# Designing a minibinder for a pentapeptide repeat protein

The target is a pentapeptide repeat-containing protein from Chromatiales, or possibly one domain of it.

Target sequence: MPNEDQLIQFLYHGDFENFNKALEQMASRSIRGANLCGLDLRQLDAAGLDMRDCHLRRSDLRGLDLSTALLDGASIGGAKISGTLFPKNLGAEEINLSLVHGTRLRTIED

Starting binder: MSVEELNKLADENPEKAKEIFEEIREIYKEAESDDYEYVEALGNKVPLEKGEMLVATYDENGKIRFEAIKRQ

The predicted pose of the binder on its target:
């Protein structure tokens, strides 16, 4: 079974096919805390993905459906977000704060 | 169509608004640039100021909501 380091190495190499296969073998659908700065993540399947605490500075998130992803604590300073669909518990003001200042995203819990 | 008009459309016809944004998503998945003066989906032009990024969220009722977010 792949470990978390191998899982993230697929993303670093843009190998989303093997990333998805490896993720299916993991106990949970999670990349929590991963350093993804500067990566082109437009091919990521983020449905149900735990991305809490991820570092997404200057990453390319354009067109991603993040509506069912967990994003608490992630930071998106300088990211490209055109066409991104964000979760319901994350408002535009918070997104803009993280985009401009690199602060950690704070979702509204139920 | 402005973001404000898109949100009125989302209030009146949320399924149509979702279709529009899904096309917008696909456009940006393949885009080589991030400095478009507008994005056009399903016959609807949405003008963008320099540095604006068009995104969507869902409100408390599950209805799609468009936002233009400007870097700096």
């Amino acid at each position: 079974m792949p470990n978390e380091d191998q899982l993230i190495q697929f993303l670093y190499h843009g190998d989303f096919e093997n990333f998805n296969k490896a993720l299916e073998q993991m106990a949970s659908r999670s990349i929590r805390g991963a350093n993804l700065c500067g990566l082109d993540l437009r091919q990521l399947d983020a449905a149900g993905l735990d991305m809490r605490d991820c570092h997404l500075r200057r990453s390319d998130l354009r067109g991603l459906d993040l509506s069912t992803a967990l994003l608490d604590g992630a930071s998106i300073g300088g990211a490209k977000i055109s066409g991104t669909l964000f979760p319901k518990n994350l408002g535009a003001e918070e997104i803009n704060l993280s985009l401009v200042h690199g602060t950690r995203l704070r979702t509204i819990e139920d | 169509m402005s973001v404000e008009e898109l949100n009125k459309l989302a209030d009146e016809n949320p399924e149509k608004a979702k279709e529009i944004f899904e096309e917008i998503r696909e456009i940006y998945k393949e885009a080589e640039s991030d400095d478009y003066e507008y994005v056009e989906a399903l016959g609807n032009k949405v003008p963008l100021e320099k540095g604006e990024m068009l995104v969507a969220t869902y409100d408390e009722n599950g209805k799609i909501r468009f936002e233009a977010i400007k870097r700096q």

All structures and outcomes here come from computer predictions, and real binding may differ.

## Variant 1

Tyr28Ser/Glu67Ile/Arg71Lys is expected to reduce affinity relative to the starting design. In the binder's second helix, Tyr28 lies against target Arg62, Ser82 and Gly83, and its backbone hydrogen-bonds to target Arg42. Serine keeps only the Arg62 contact, probably because it is too short to cover this patch. Binder Ile67 meets target Ala92 just as glutamate did.

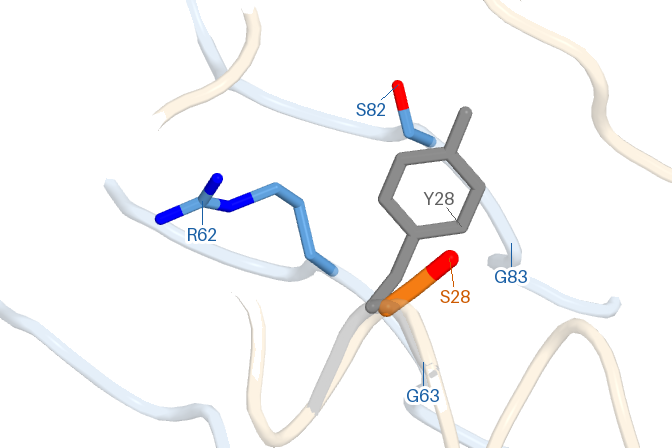
Tyr28Ser near Arg62, Gly63, Ser82 and Gly83, with the old side chain in gray, the new one in orange and target residues in blue. Each close-up shows one of several predicted models, with close polar atoms joined by dashes; the text goes by what most predictions agree on, which may be fewer bonds.

## Variant 2

With Glu30Asn/Asp34Asn/Val55Leu/Arg71Glu, the modelled interface deteriorates. On the binder's third strand, Leu55 keeps valine's contacts with target Ile81 and Phe86 and adds Ala92 and Ile95, while binder Asn34 still hydrogen-bonds to target Ser82. However, binder Phe21, Tyr28 and Met53 each lose some contact, so the larger leucine may shift the fit.

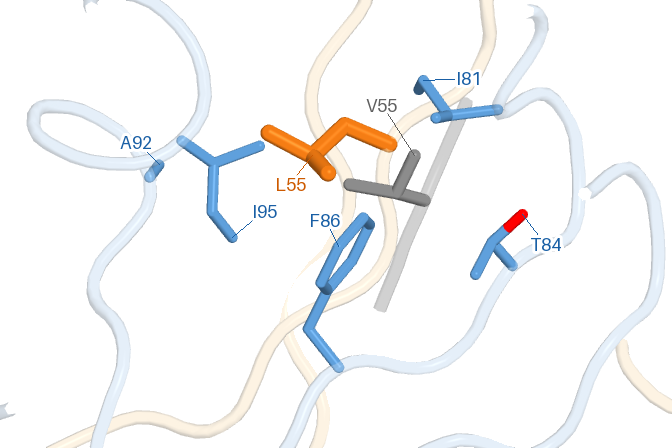
Val55Leu with target Ile81, Thr84, Phe86, Ala92 and Ile95.

## Variant 3

Asp34Glu/Ala56Ile/Lys70Ala brings a large predicted loss. Lengthening the binder's loop residue Asp34 trades its hydrogen bond with target Ser82 for contact with Arg62 and Lys80. On the third strand, Ile56 keeps the backbone hydrogen bonds to target Thr84 and Phe86 and adds contact with Gly83 and Leu85. Binder Phe21 loses target Gly83 and Thr84, which may reflect crowding.

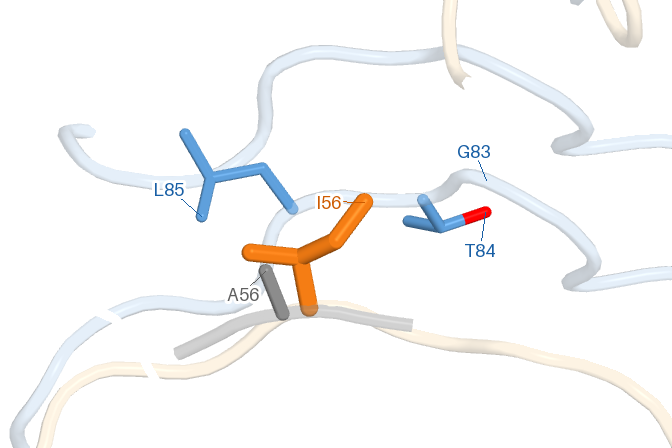
Ala56Ile with target Gly83, Thr84 and Leu85.

## Variant 4

Leu54Gly/Glu67Phe/Ile69Leu is expected to reduce affinity sharply. Binder Gly54 retains the backbone hydrogen bond to target Gly83, but glycine's flexibility could weaken the strand. On the fourth strand, Leu69 keeps target Asn96 but gives up the hydrophobic contact with Ile95. Binder Phe67 reaches only target Ala92, as before.

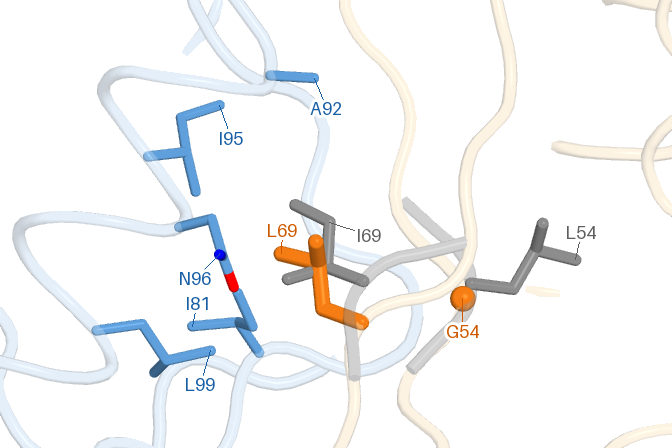
Ile69Leu and Leu54Gly with target Ile81, Ala92, Ile95, Asn96 and Leu99.

## Variant 5

For Phe21Asn/Met53Phe/Ala56Trp, the predicted loss is large. The binder can no longer be placed reliably, so its new contacts are unknown. Previously, binder Phe21 covered target Gly83, Thr84 and Leu85, and Met53 lay along target Lys80, Ile81, Ser82 and Leu99. Making the first polar while adding bulky rings at 53 and 56 could disrupt the fit in several ways.

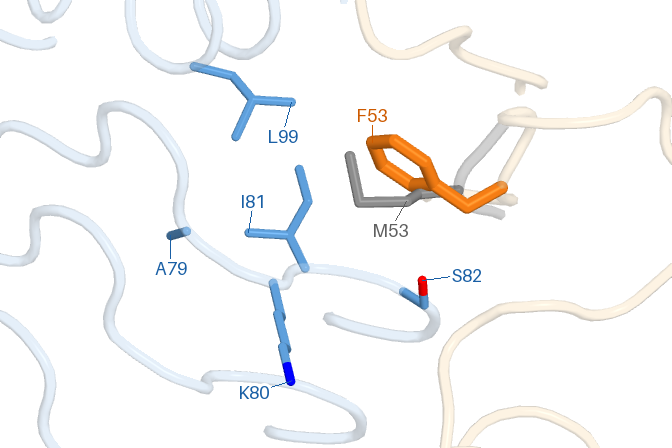
Met53Phe with target Ala79, Lys80, Ile81, Ser82 and Leu99.

## Variant 6

The modelled interface deteriorates with Glu30Asn/Ala56Leu/Glu67Gln. Like isoleucine, binder Leu56 adds contact with target Gly83 and Leu85 and preserves the backbone pairing. Meanwhile, binder Gln67 only grazes target Ala92, and binder Arg25 and Ile69 lose target Asp65 and Ile95, respectively. The added bulk may not make up for those losses.

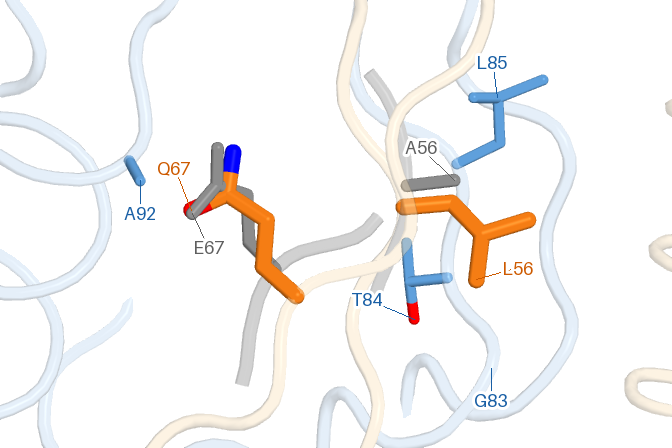
Ala56Leu and Glu67Gln with target Gly83, Thr84, Leu85 and Ala92.

## Variant 7

Glu30Ile/Ala56Ser/Glu67Val gives a predicted loss. Binder Ile30 remains at the fringe of target Arg42, Ser56 keeps its backbone bonds, and Val67 still meets target Ala92. These essentially unchanged contacts do not explain the result.

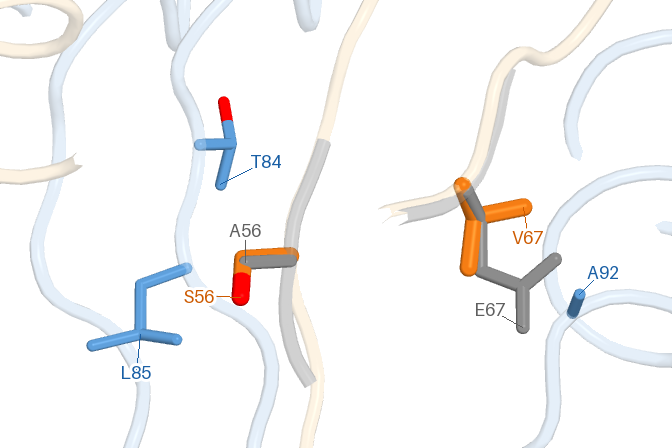
Ala56Ser and Glu67Val with target Thr84, Leu85 and Ala92.

## Variant 8

Ile24Asn/Arg25Gln/Thr57Phe is expected to reduce affinity greatly. In the binder's second helix, Arg25 hydrogen-bonds to the backbone of target Gly63 and lies against Asp65, whose negative charge suits arginine. Shorter, neutral glutamine loses both interactions, and binder Asn24 loses a faint contact with target Gly83. On the third strand, Phe57 gains target Ala92, apparently too little to compensate.

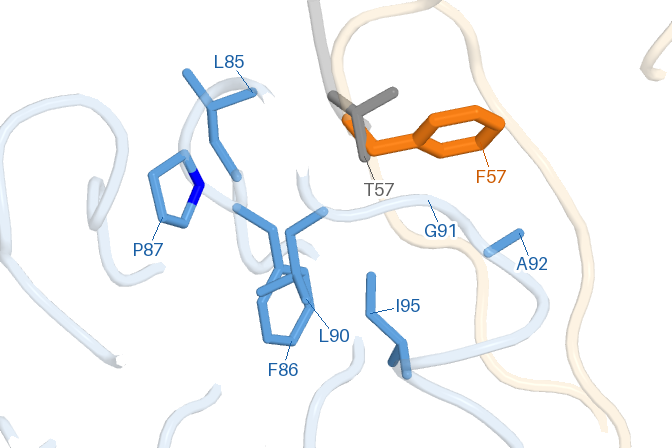
Thr57Phe with target Leu85, Phe86, Pro87, Leu90, Gly91, Ala92 and Ile95.

## Variant 9

A large predicted loss follows Ala31Leu/Ser33Thr/Met53Gln/Ala56Thr. Binder Gln53 hydrogen-bonds to the backbone of target Ala79 and Ile81 but gives up methionine's contacts with Lys80, Ser82 and Leu99. Thr56 loses the backbone pairing with the target, and Leu31 its bond to target Arg62. Binder Asp34 swaps its bond to target Ser82 for a salt bridge with Lys80. The new polar interactions seem a poor substitute for the original fit.

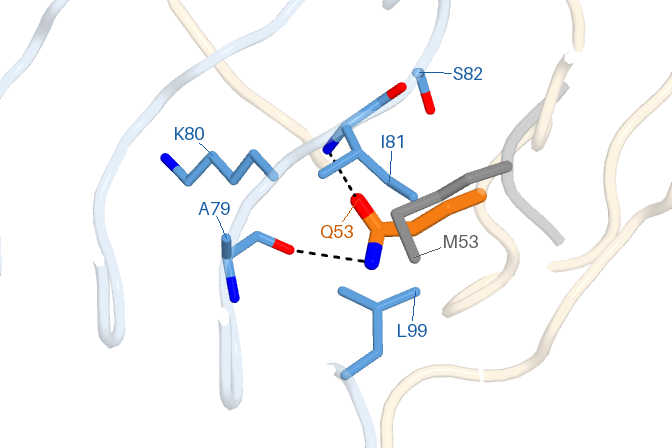
Met53Gln with target Ala79, Lys80, Ile81, Ser82 and Leu99.

## Variant 10

With Arg25Trp/Glu30Leu/Ala31Gly/Lys70Gly, the modelled interface deteriorates markedly. Binder Trp25 still hydrogen-bonds to the backbone of target Gly63 but loses Asp65. Binder Gly31 and Tyr28 lose backbone bonds to target Arg62 and Arg42, respectively. The new glycines may also loosen the binder's loop and fourth strand.

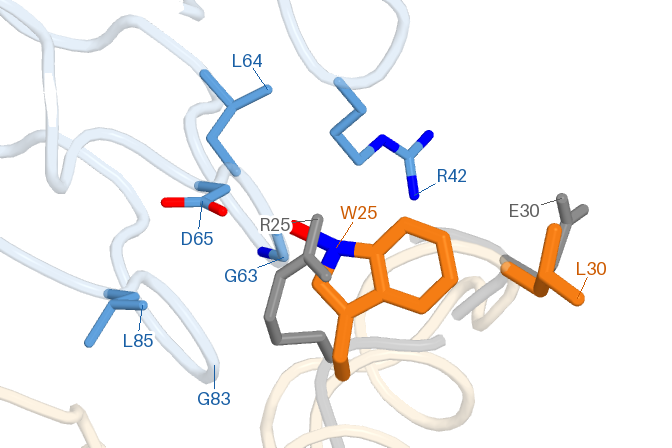
Arg25Trp and Glu30Leu with target Arg42, Gly63, Leu64, Asp65, Gly83 and Leu85.

## Variant 11

Tyr28Ile/Lys29Met/Lys70Asp produces a large predicted loss. The prediction settles on no dependable binding arrangement. Binder Tyr28 and Lys29 had both hydrogen-bonded to target Arg42 through their backbones, and Lys29 also rested against target Gly63. Removing the tyrosine ring may again matter, though either lysine replacement could contribute.

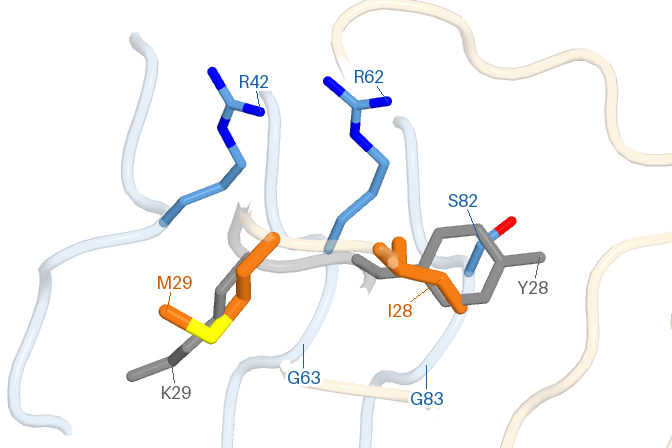
Tyr28Ile and Lys29Met with target Arg42, Arg62, Gly63, Ser82 and Gly83.

## Variant 12

Phe21Met/Leu42Glu/Ile64Met/Ile69Phe is expected to enhance affinity, and it replaces the starting binder as the best design so far. On the fourth strand, Phe69 extends isoleucine's contacts with target Ile95 and Asn96 to Ala92 and Leu99. A broad ring plausibly suits this largely hydrophobic helix face, although the mutation is not tested alone. Binder Met21 keeps target Gly83 and Leu85 but loses Thr84, Met64 brushes target Leu85, and Glu42 makes no lasting contact.

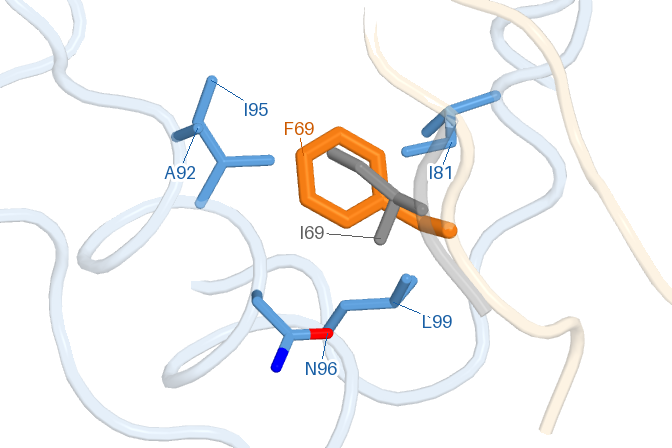
Ile69Phe with target Ile81, Ala92, Ile95, Asn96 and Leu99.

## Variant 13

Against this new design, Arg25Ile/Tyr28Phe/Leu54Val/Phe69Val shows a large predicted loss. Binder Val69 touches target Ile81 but gives up Ala92 and Leu99, consistent with a preference for the larger ring. Binder Ile25 gains target Leu85 while losing Asp65 and the hydrogen bond to Gly63. Binder Phe28, lacking tyrosine's hydroxyl, no longer reaches target Gly83.

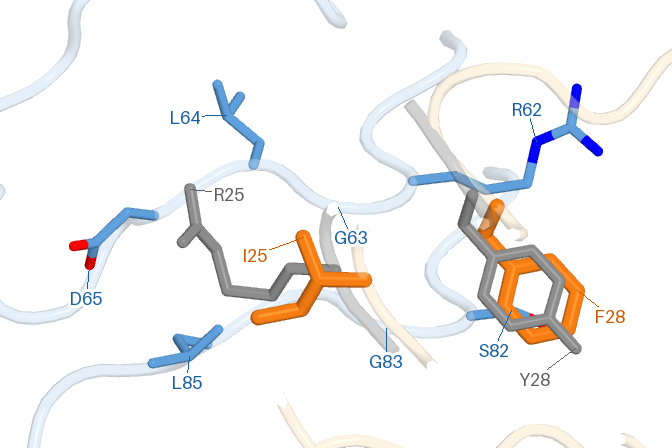
Tyr28Phe and Arg25Ile with target Arg62, Gly63, Leu64, Asp65, Ser82, Gly83 and Leu85.

## Variant 14

Ala31Asp/Ala56Val/Tyr58Ser is expected to reduce affinity substantially. On the binder's third strand, Tyr58 spans target Leu85 and Lys88, whereas serine keeps only Lys88. Binder Val56 picks up target Leu85, and Asp31 restores a backbone bond to target Arg62. The missing aromatic cover or the branched side chain at 56 may outweigh those additions.

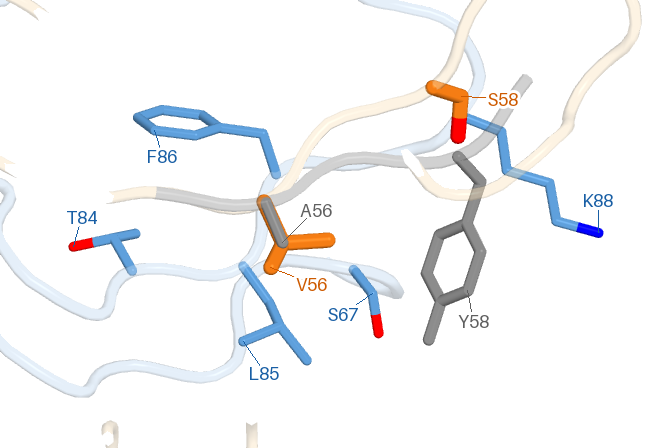
Ala56Val and Tyr58Ser with target Ser67, Thr84, Leu85, Phe86 and Lys88.

## Variant 15

Thr57Met/Tyr58Trp/Gln72Leu leads to a predicted loss. In the best design so far, Thr57 hydrogen-bonds to the backbone of target Phe86, Pro87 and Leu90. Methionine lacks the hydroxyl and contacts target Ala92 instead. Binder Trp58 adds target Pro87, but the terminal Leu72 loses target Gly78 and Leu99, keeping only Val100. Either set of losses could be responsible.

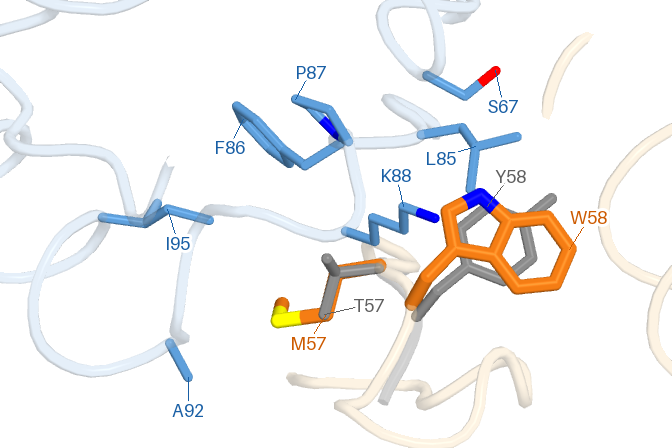
Thr57Met and Tyr58Trp with target Ser67, Leu85, Phe86, Pro87, Lys88, Ala92 and Ile95.

## Variant 16

With Glu22Lys/Glu67Asn/Lys70Leu, the modelled interface improves, making this the best design so far. Binder Glu22, in the second helix, sat near the similarly negative target Asp65. Lysine makes no stable contact there, so its likely contribution is relief from repulsion, though the mutations cannot be separated. Binder Asn67 and Leu70 only skim target Ala92 and Leu99, respectively. Binder Thr57 trades its bonds to target Pro87 and Leu90 for contact with Ala92, suggesting those bonds are dispensable.

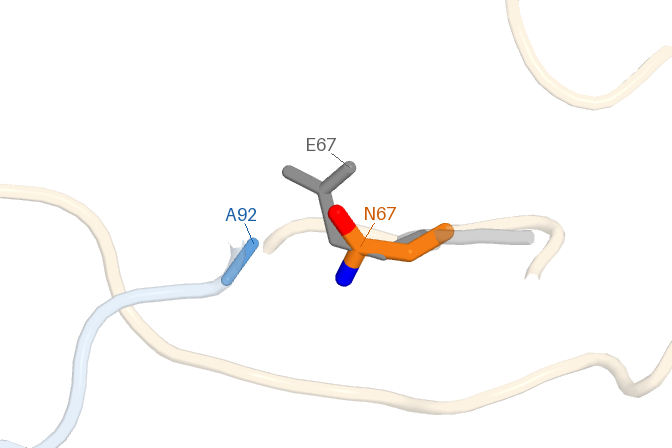
Glu67Asn with target Ala92.

## Variant 17

Compared with variant 16, Met21Gln/Ile24Ser/Tyr58Met/Gln72Leu carries a large predicted loss. Binder Gln21 gains a hydrogen bond to the backbone of target Gly83 but puts a polar group beside hydrophobic Leu85. Binder Met58 leaves target Leu85 for Ser67 and Pro87 while keeping Lys88, and Leu72 again retains only target Val100. Poorer hydrophobic cover around target Leu85 is one plausible cause.

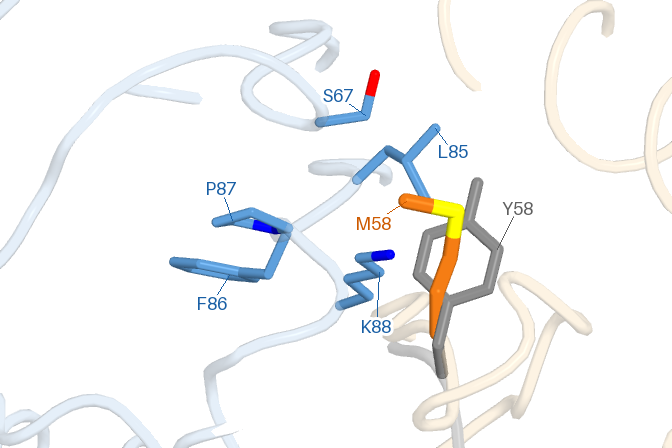
Tyr58Met with target Ser67, Leu85, Phe86, Pro87 and Lys88.

## The final design

Variant 16 is the best overall, combining Phe21Met/Leu42Glu/Ile64Met/Ile69Phe with Glu22Lys/Glu67Asn/Lys70Leu. Its interface is confidently predicted and is expected to enhance affinity greatly over the start.

Final binder: MSVEELNKLADENPEKAKEIMKEIREIYKEAESDDYEYVEAEGNKVPLEKGEMLVATYDENGKMRFNAFLRQ

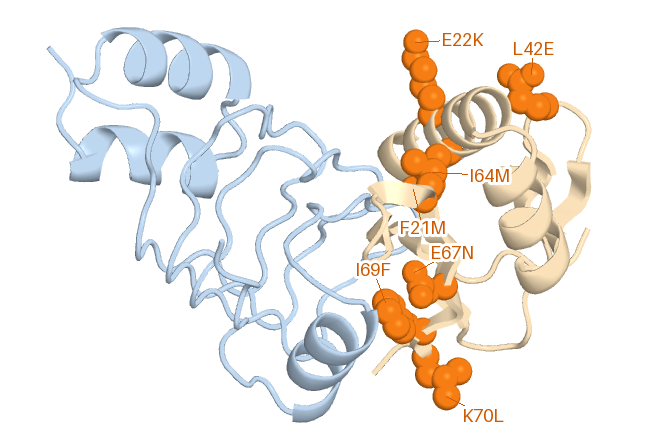
The final complex, with the target in pale blue, the binder in pale orange and side chains that differ from the start as orange spheres.

## What this target wants

Every variant combines mutations, so preferences at single positions are inferences. The predictions favor a binder strand that pairs with the backbone of target Gly83, Thr84 and Phe86 through positions 54 and 56. Along that strand, they favor flexible, nonpolar Met53 and compact Val55 beside target Ile81, a small Ala56, and Thr57. Target Leu85 appears to want hydrophobic cover from binder Met21, Tyr58 and Met64. The target helix from Ala92 to Val100 suits a broad ring at binder position 69, with Gln72 at its far end.

On the binder's second helix, the predictions favor long, positive Arg25 near target Gly63 and Asp65, and Tyr28 across target Arg62, Ser82 and Gly83. Backbone bonds from binder residues 28, 29, 31 and 33 hold target Arg42 and Arg62, while short, polar Asp34 reaches target Ser82.

The predictions argue against a negative charge at binder position 22, polar replacements at 21 or 53, smaller side chains at 28, 58 or 69, extra bulk at 56, and new glycines in the strands. Added contacts alone are a poor guide, since they often come with a predicted loss when the existing fit is disturbed.